Scientist: The target is a COX assembly mitochondrial protein from Spizellomycetales: MVSLTVLSNKEEELIHNQLKKNALTKCSKLVEELVACTRSRTLTVYFACQKHQKILNECLGPYTTETERDKLREVHLATKKEWVKAGKPDNTPPRPGQQKK

The starting design is a 77-residue minibinder: NKAKKLRKKLKKIAKKAFKKVKKAKKSGSESKDEVLIDIKMDLQLEMNEIAEEFGSEEAKEILEFIFIMAARMLNAQ

Predicted complex (target, then binder):
Amino acid sequence: MVSLTVLSNKEEELIHNQLKKNALTKCSKLVEELVACTRSRTLTVYFACQKHQKILNECLGPYTTETERDKLREVHLATKKEWVKAGKPDNTPPRPGQQKK
Amino acid sequence: NKAKKLRKKLKKIAKKAFKKVKKAKKSGSESKDEVLIDIKMDLQLEMNEIAEEFGSEEAKEILEFIFIMAARMLNAQ
């Protein structure tokens, strides 16, 4: 009963990594701009790139919330339920190609 | 007590980020941009966690500083 509502450590790691990927996809241009800013050799790199960081943080914030993580958990659980319903093993990961260690 | 927990957490976060930089510099073959992107994404997740638990704007600024220090370390000769 609780096995369908409790995620393993491996499943939580998958969701954690997917959350990072999704947020990066949404804000990729701003991330690239920040990284490009840091390649400057100026003595004021902290202050020069600070505005880039604040803009990026504002973009990333909504996509890295616990609410967004819960959405990914719900999608994962729905996929797991369909997998079990189709008669496949309960231990089958939902996306082997996106799994990381 | 809360401030002590936050400081310890920030120290651990900084250590992890700088360790990634040192590892990337030793290898010499990894994309610096990809390393910095990975570090920034990890710091963002820590920033959200800290904001929820501690509600600290000061911690956000420290995390931003950690990123810049990591970038400077990675780009230094």
């Amino acid at each position: 009963m609780v096995s369908l509502t409790v995620l393993s450590n491996k499943e939580e790691e998958l969701i954690h990594n997917q959350l990072k990927k999704n947020a990066l996809t949404k804000c990729s241009k701003l991330v690239e701009e920040l990284v490009a800013c840091t390649r400057s050799r100026t003595l004021t790199v902290y202050f020069a790139c600070q505005k880039h960081q604040k803009i990026l943080n504002e973009c990333l914030g909504p996509y890295t919330t616990e609410t967004e993580r819960d959405k990914l958990r719900e999608v994962h659980l729905a996929t797991k339920k369909e997998w079990v319903k189709a008669g496949k093993p309960d231990n089958t990961p939902p996306r082997p190609g996106q799994q990381k260690k | 007590n809360k401030a002590k927990k936050l400081r310890k957490k920030l120290k651990k976060i900084a250590k992890k980020a700088f360790k990634k930089v040192k590892k990337a510099k030793k290898s010499g073959s990894e994309s610096k941009d990809e390393v910095l992107i990975d570090i920034k994404m990890d710091l963002q997740l820590e920033m959200n966690e800290i904001a929820e638990e501690f509600g600290s704007e000061e911690a956000k600024e420290i995390l931003e500083f950690i990123f810049i220090m990591a970038a400077r370390m990675l780009n230094a000769q």

Where do they meet?

Colleague: Binder helices 2 and 3 lie across a mostly helical target surface, with nonpolar residues such as L24, L34 and L60 and charged ones such as K20 and R39. All structures and binding effects here are predictions from computer models, not measurements. Each variant is compared with the template, the best design so far.

Scientist: What about E to K at position 61 and A to Q at 71, in helix 3?

Colleague: Predicted affinity decreases. Binder E61 only grazes the target, and lysine finds no lasting partner. Q71 keeps alanine's contact with target T38 and adds a backbone hydrogen bond, while binder L36 leaves target V35. The cause is unclear.

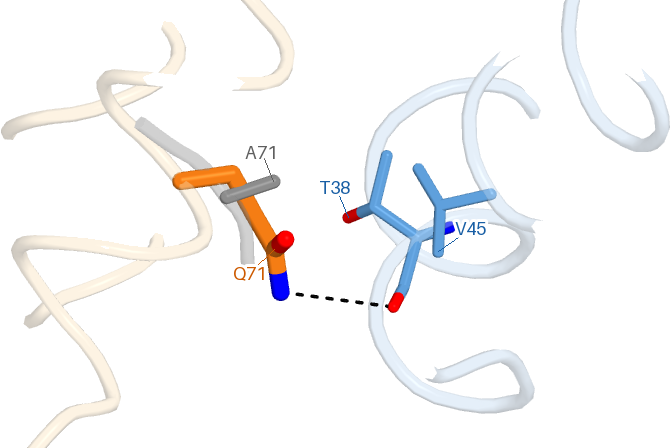
A to Q at 71 beside target T38 and V45, with the old side chain gray, the new orange and the target blue. Only one of the repeated predictions is pictured each time, with dashes for its possible hydrogen bonds; the text follows the consensus of the predictions, so the two can differ.

Scientist: L to A at 36 and M to T at 47, in helix 2?

Colleague: Predicted affinity holds steady. Alanine still reaches target V35, while threonine loses methionine's contact with target N57. Neither large side chain seems essential.

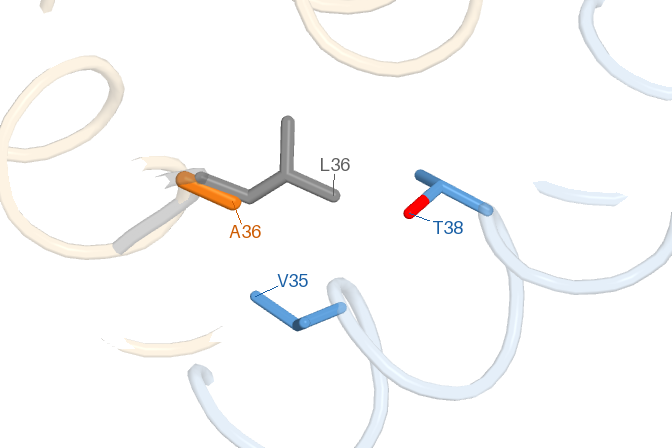
L to A at 36, with target V35 and T38.

Scientist: D to E at 42 and R to E at 72?

Colleague: There is little change in predicted affinity. The longer E42 keeps the salt bridge to target K20 and also hydrogen-bonds to target H16. Position 72 loses its contact with target V45, so the effects may cancel.

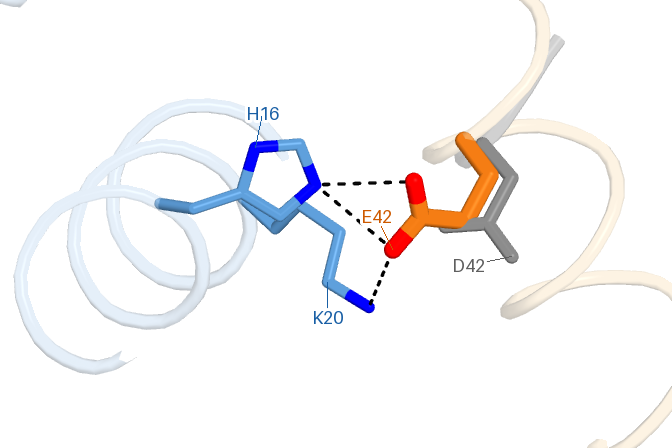
D to E at 42, with target H16 and K20.

Scientist: L to S at 45 and F to I at 67?

Colleague: Predicted affinity decreases sharply, and no reliable binding arrangement emerges. In the template, L45 rests against target H16, K20 and T64, and F67 against target L34, T38 and Q53. Shrinking both probably strips packing from both helices.

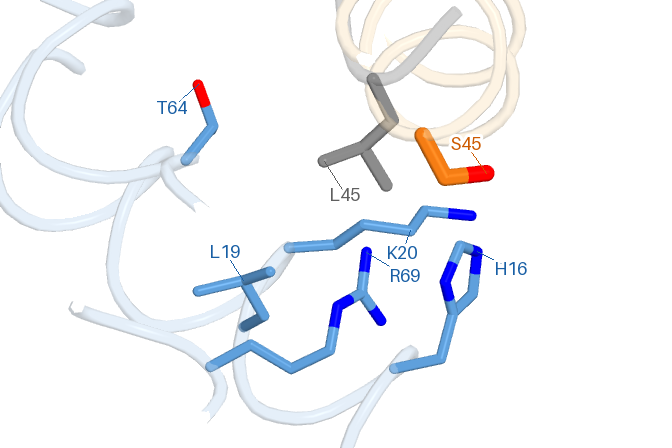
L to S at 45, overlaid on the earlier pose, with target H16, K20 and T64.

Scientist: D to F at 42 and L to M at 45?

Colleague: These leave predicted affinity about level. Phenylalanine forfeits the salt bridge to target K20, while flexible, nonpolar methionine keeps leucine's partners and adds target L19. That bridge appears dispensable here.

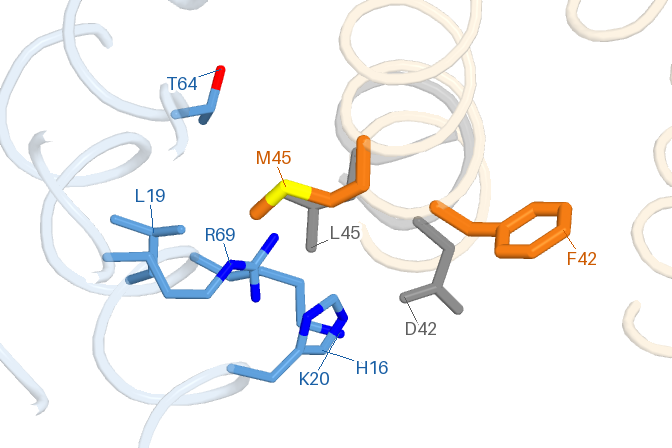
L to M at 45 and D to F at 42, with target H16, L19 and K20.

Scientist: M to W at 41 and A to S at 71?

Colleague: Predicted affinity decreases. Serine still touches target T38. Tryptophan, however, trades methionine's contacts with target L24 and L60 for H16 and T64, and binder L45 loses target H16 and K20. The bulky ring may crowd out its neighbour.

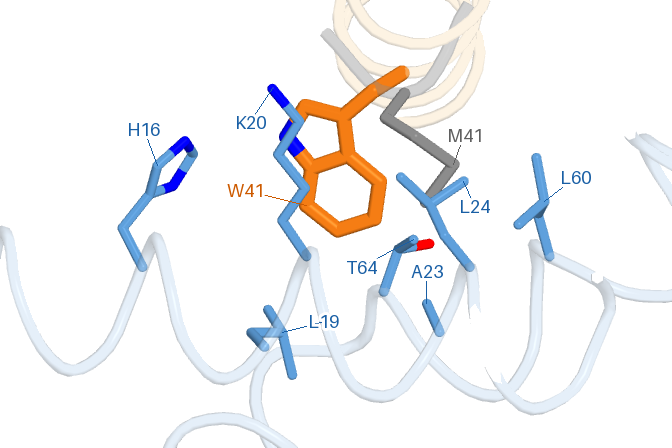
M to W at 41, with target H16, L24, L60 and T64.

Scientist: F to L at 67 and I to T at 68?

Colleague: A large decrease in predicted affinity follows, with the binder's placement uncertain. The mutations remove the ring lying against target L34, T38 and Q53, and put a smaller, polar residue where isoleucine meets target V45 and Y46. Either could contribute.

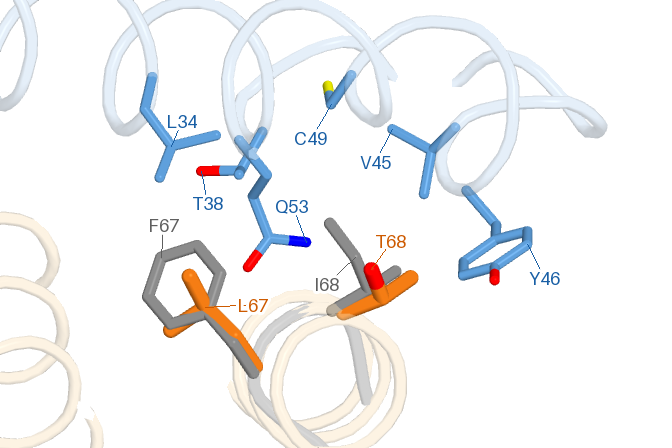
F to L at 67 and I to T at 68, overlaid on the earlier pose, with target L34, T38, V45 and Y46.

Scientist: D to N at 33 and L to Q at 45?

Colleague: Predicted affinity decreases, and the binder shifts. Uncharged N33 gives up the salt bridge to target R39 and hydrogen-bonds to target S28 and E32. Polar Q45 keeps none of leucine's contacts. Both positions may help hold helix 2 in register.

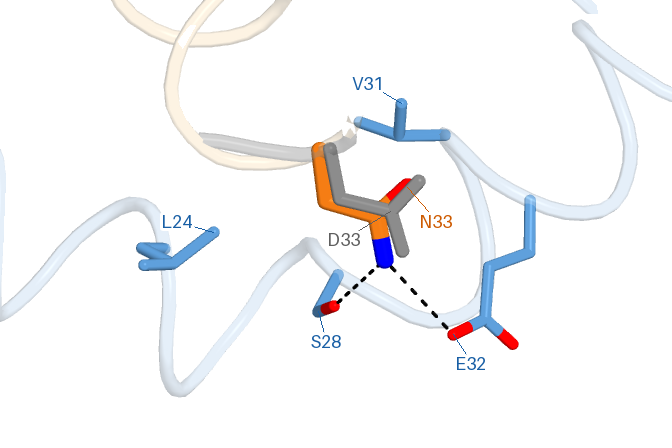
D to N at 33, with the old binder overlaid on the new pose, beside target S28, V31 and E32.

Scientist: Q to E at 44 and A to G at 71?

Colleague: Predicted affinity decreases steeply, with no dependable model of the complex. The template's Q44 lies against target L60 and T64, where a charge could be costly to bury. Glycine removes the methyl facing target T38 and may loosen helix 3.

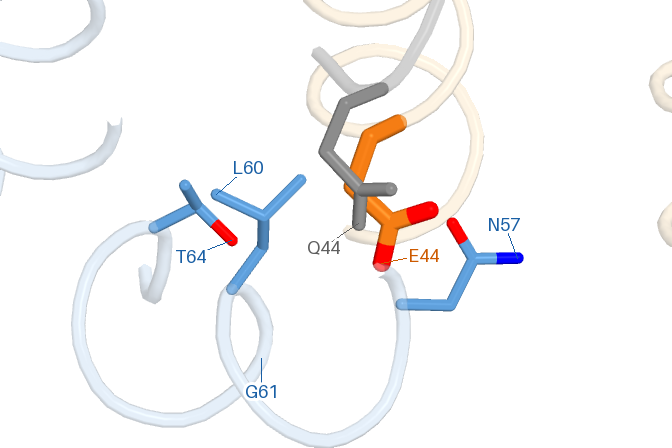
Q to E at 44, with target L60 and T64.

Scientist: M to H at 41 and E to Q at 64?

Colleague: Predicted affinity decreases greatly, and the binder's position is unresolved. Polar histidine probably suits methionine's patch of target A23, L24 and L60 poorly. Glutamine also lacks the charge that pairs binder E64 with target K54.

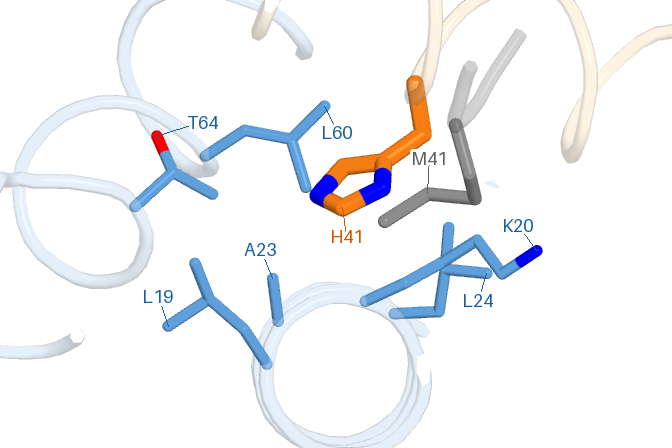
M to H at 41, with target A23, L24 and L60.

Scientist: D to E at 42, now with N to T at 48?

Colleague: Predicted affinity increases, making this the template. E42 again adds target H16 to its K20 salt bridge. T48 loses asparagine's bond to the backbone of target T64, but still hydrogen-bonds to that residue and now nestles against it. Neither mutation can take sole credit.

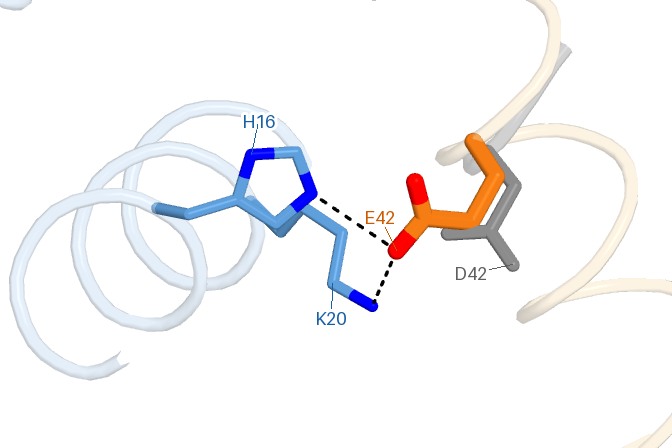
D to E at 42, with target H16 and K20.

Scientist: Q to E at 44 and L to F at 45?

Colleague: The decrease in predicted affinity is large. E44 loses target L60, and F45 leaves leucine's site among target H16, L19, K20 and T64 for R69. The ring may not fit, though both variants carrying E44 fare badly.

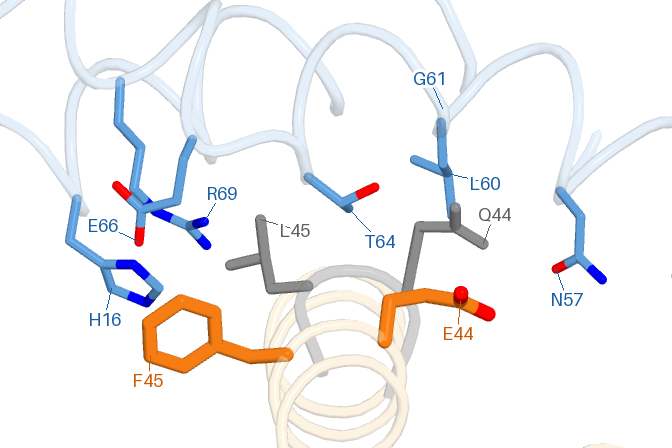
L to F at 45 and Q to E at 44, with target H16, L60, T64 and R69.

Scientist: D to Q at 38 and L to T at 45?

Colleague: Predicted affinity decreases drastically, and no trustworthy placement is found. Glutamine cannot reproduce D38's salt bridge to target K20, and threonine is probably too small and polar for leucine's site.

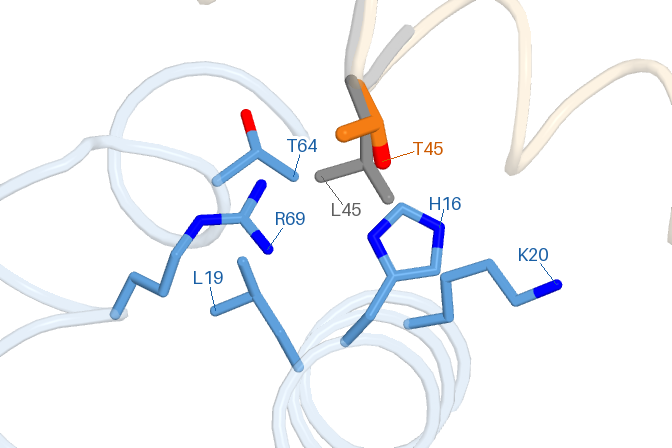
L to T at 45, overlaid on the earlier pose, with target H16, L19, K20 and T64.

Scientist: N to S at 1 and L to I at 45?

Colleague: Here predicted affinity increases, and both mutations enter the template. Position 1 has no stable target contact either way, so isoleucine is the likelier contributor. It touches the same target H16, L19, K20 and T64 as leucine, so the contacts don't explain the gain.

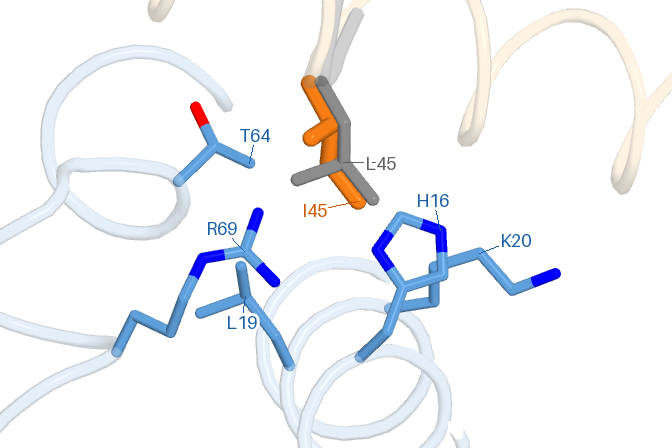
L to I at 45, with target H16, L19, K20 and T64.

Scientist: E to N at 64 and I to S at 68?

Colleague: Predicted affinity is essentially unchanged. N64 loses the salt bridge to target K54 but keeps its bonds to target Q53 and N57. S68 still meets target Y46, adding V45 and a hydrogen bond to Q53. This tolerance points toward positions 41 and 67 in the earlier pairings.

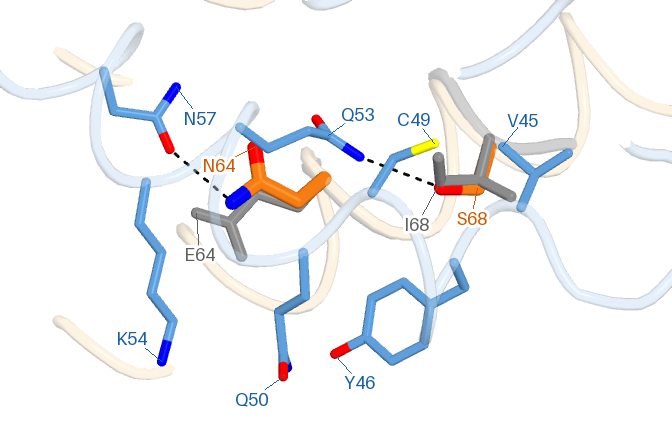
E to N at 64 and I to S at 68, with target Y46, Q53, K54 and N57.

Scientist: M to F at 41 and E to R at 42?

Colleague: Predicted affinity decreases. Like tryptophan, phenylalanine leaves target L24 and L60 for H16 and T64, apparently displacing binder I45. Arginine loses glutamate's bonds to target H16 and K20, whose positive charge may repel it.

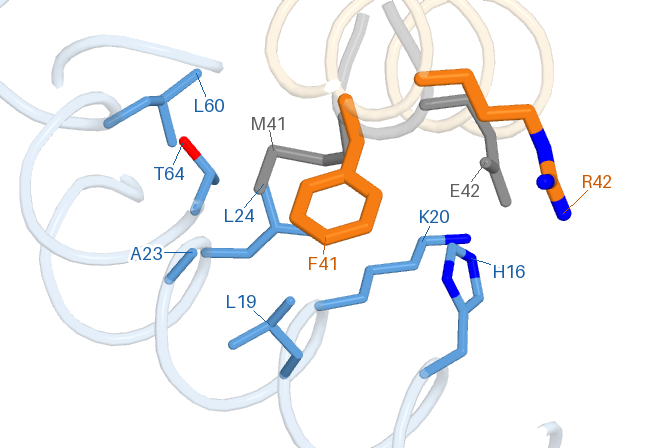
M to F at 41 and E to R at 42, with target H16, K20, L24 and L60.

Scientist: Which design is best overall?

Colleague: The one with S1, E42, I45 and T48, whose interface is confidently modelled and whose predicted affinity exceeds the starting design's: SKAKKLRKKLKKIAKKAFKKVKKAKKSGSESKDEVLIDIKMELQIEMTEIAEEFGSEEAKEILEFIFIMAARMLNAQ

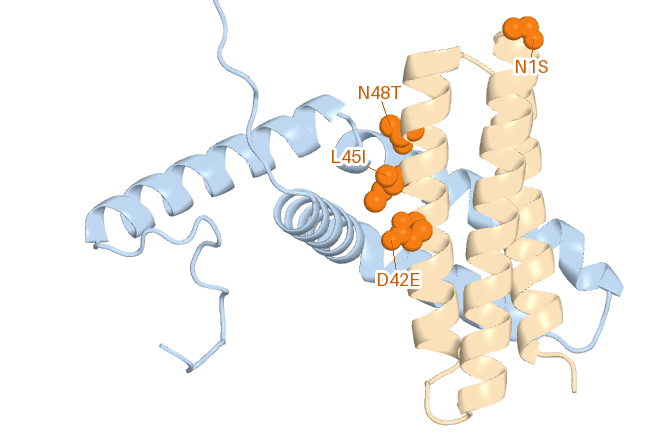
The final complex, target pale blue and binder pale orange, with changed side chains as orange spheres.

Scientist: What does this target want from a binder?

Colleague: The predictions favor nonpolar, nonaromatic side chains on helix 2: methionine at 41 against target L24 and L60, and isoleucine at 45, with leucine or methionine workable. They also favor neutral Q44 near target L60, T48 against target T64, and F67 against target L34 and T38.

Around these, the best design has acidic D38 and E42 facing target K20, D33 facing target R39, and small A71 against target T38. Binder positions 36, 47, 64 and 68 accept some smaller residues.

The predictions disfavor rings at 41 or 45, polar residues at 45, glutamate at 44 and loss of the ring at 67. Because mutations come in pairs, each preference remains an inference.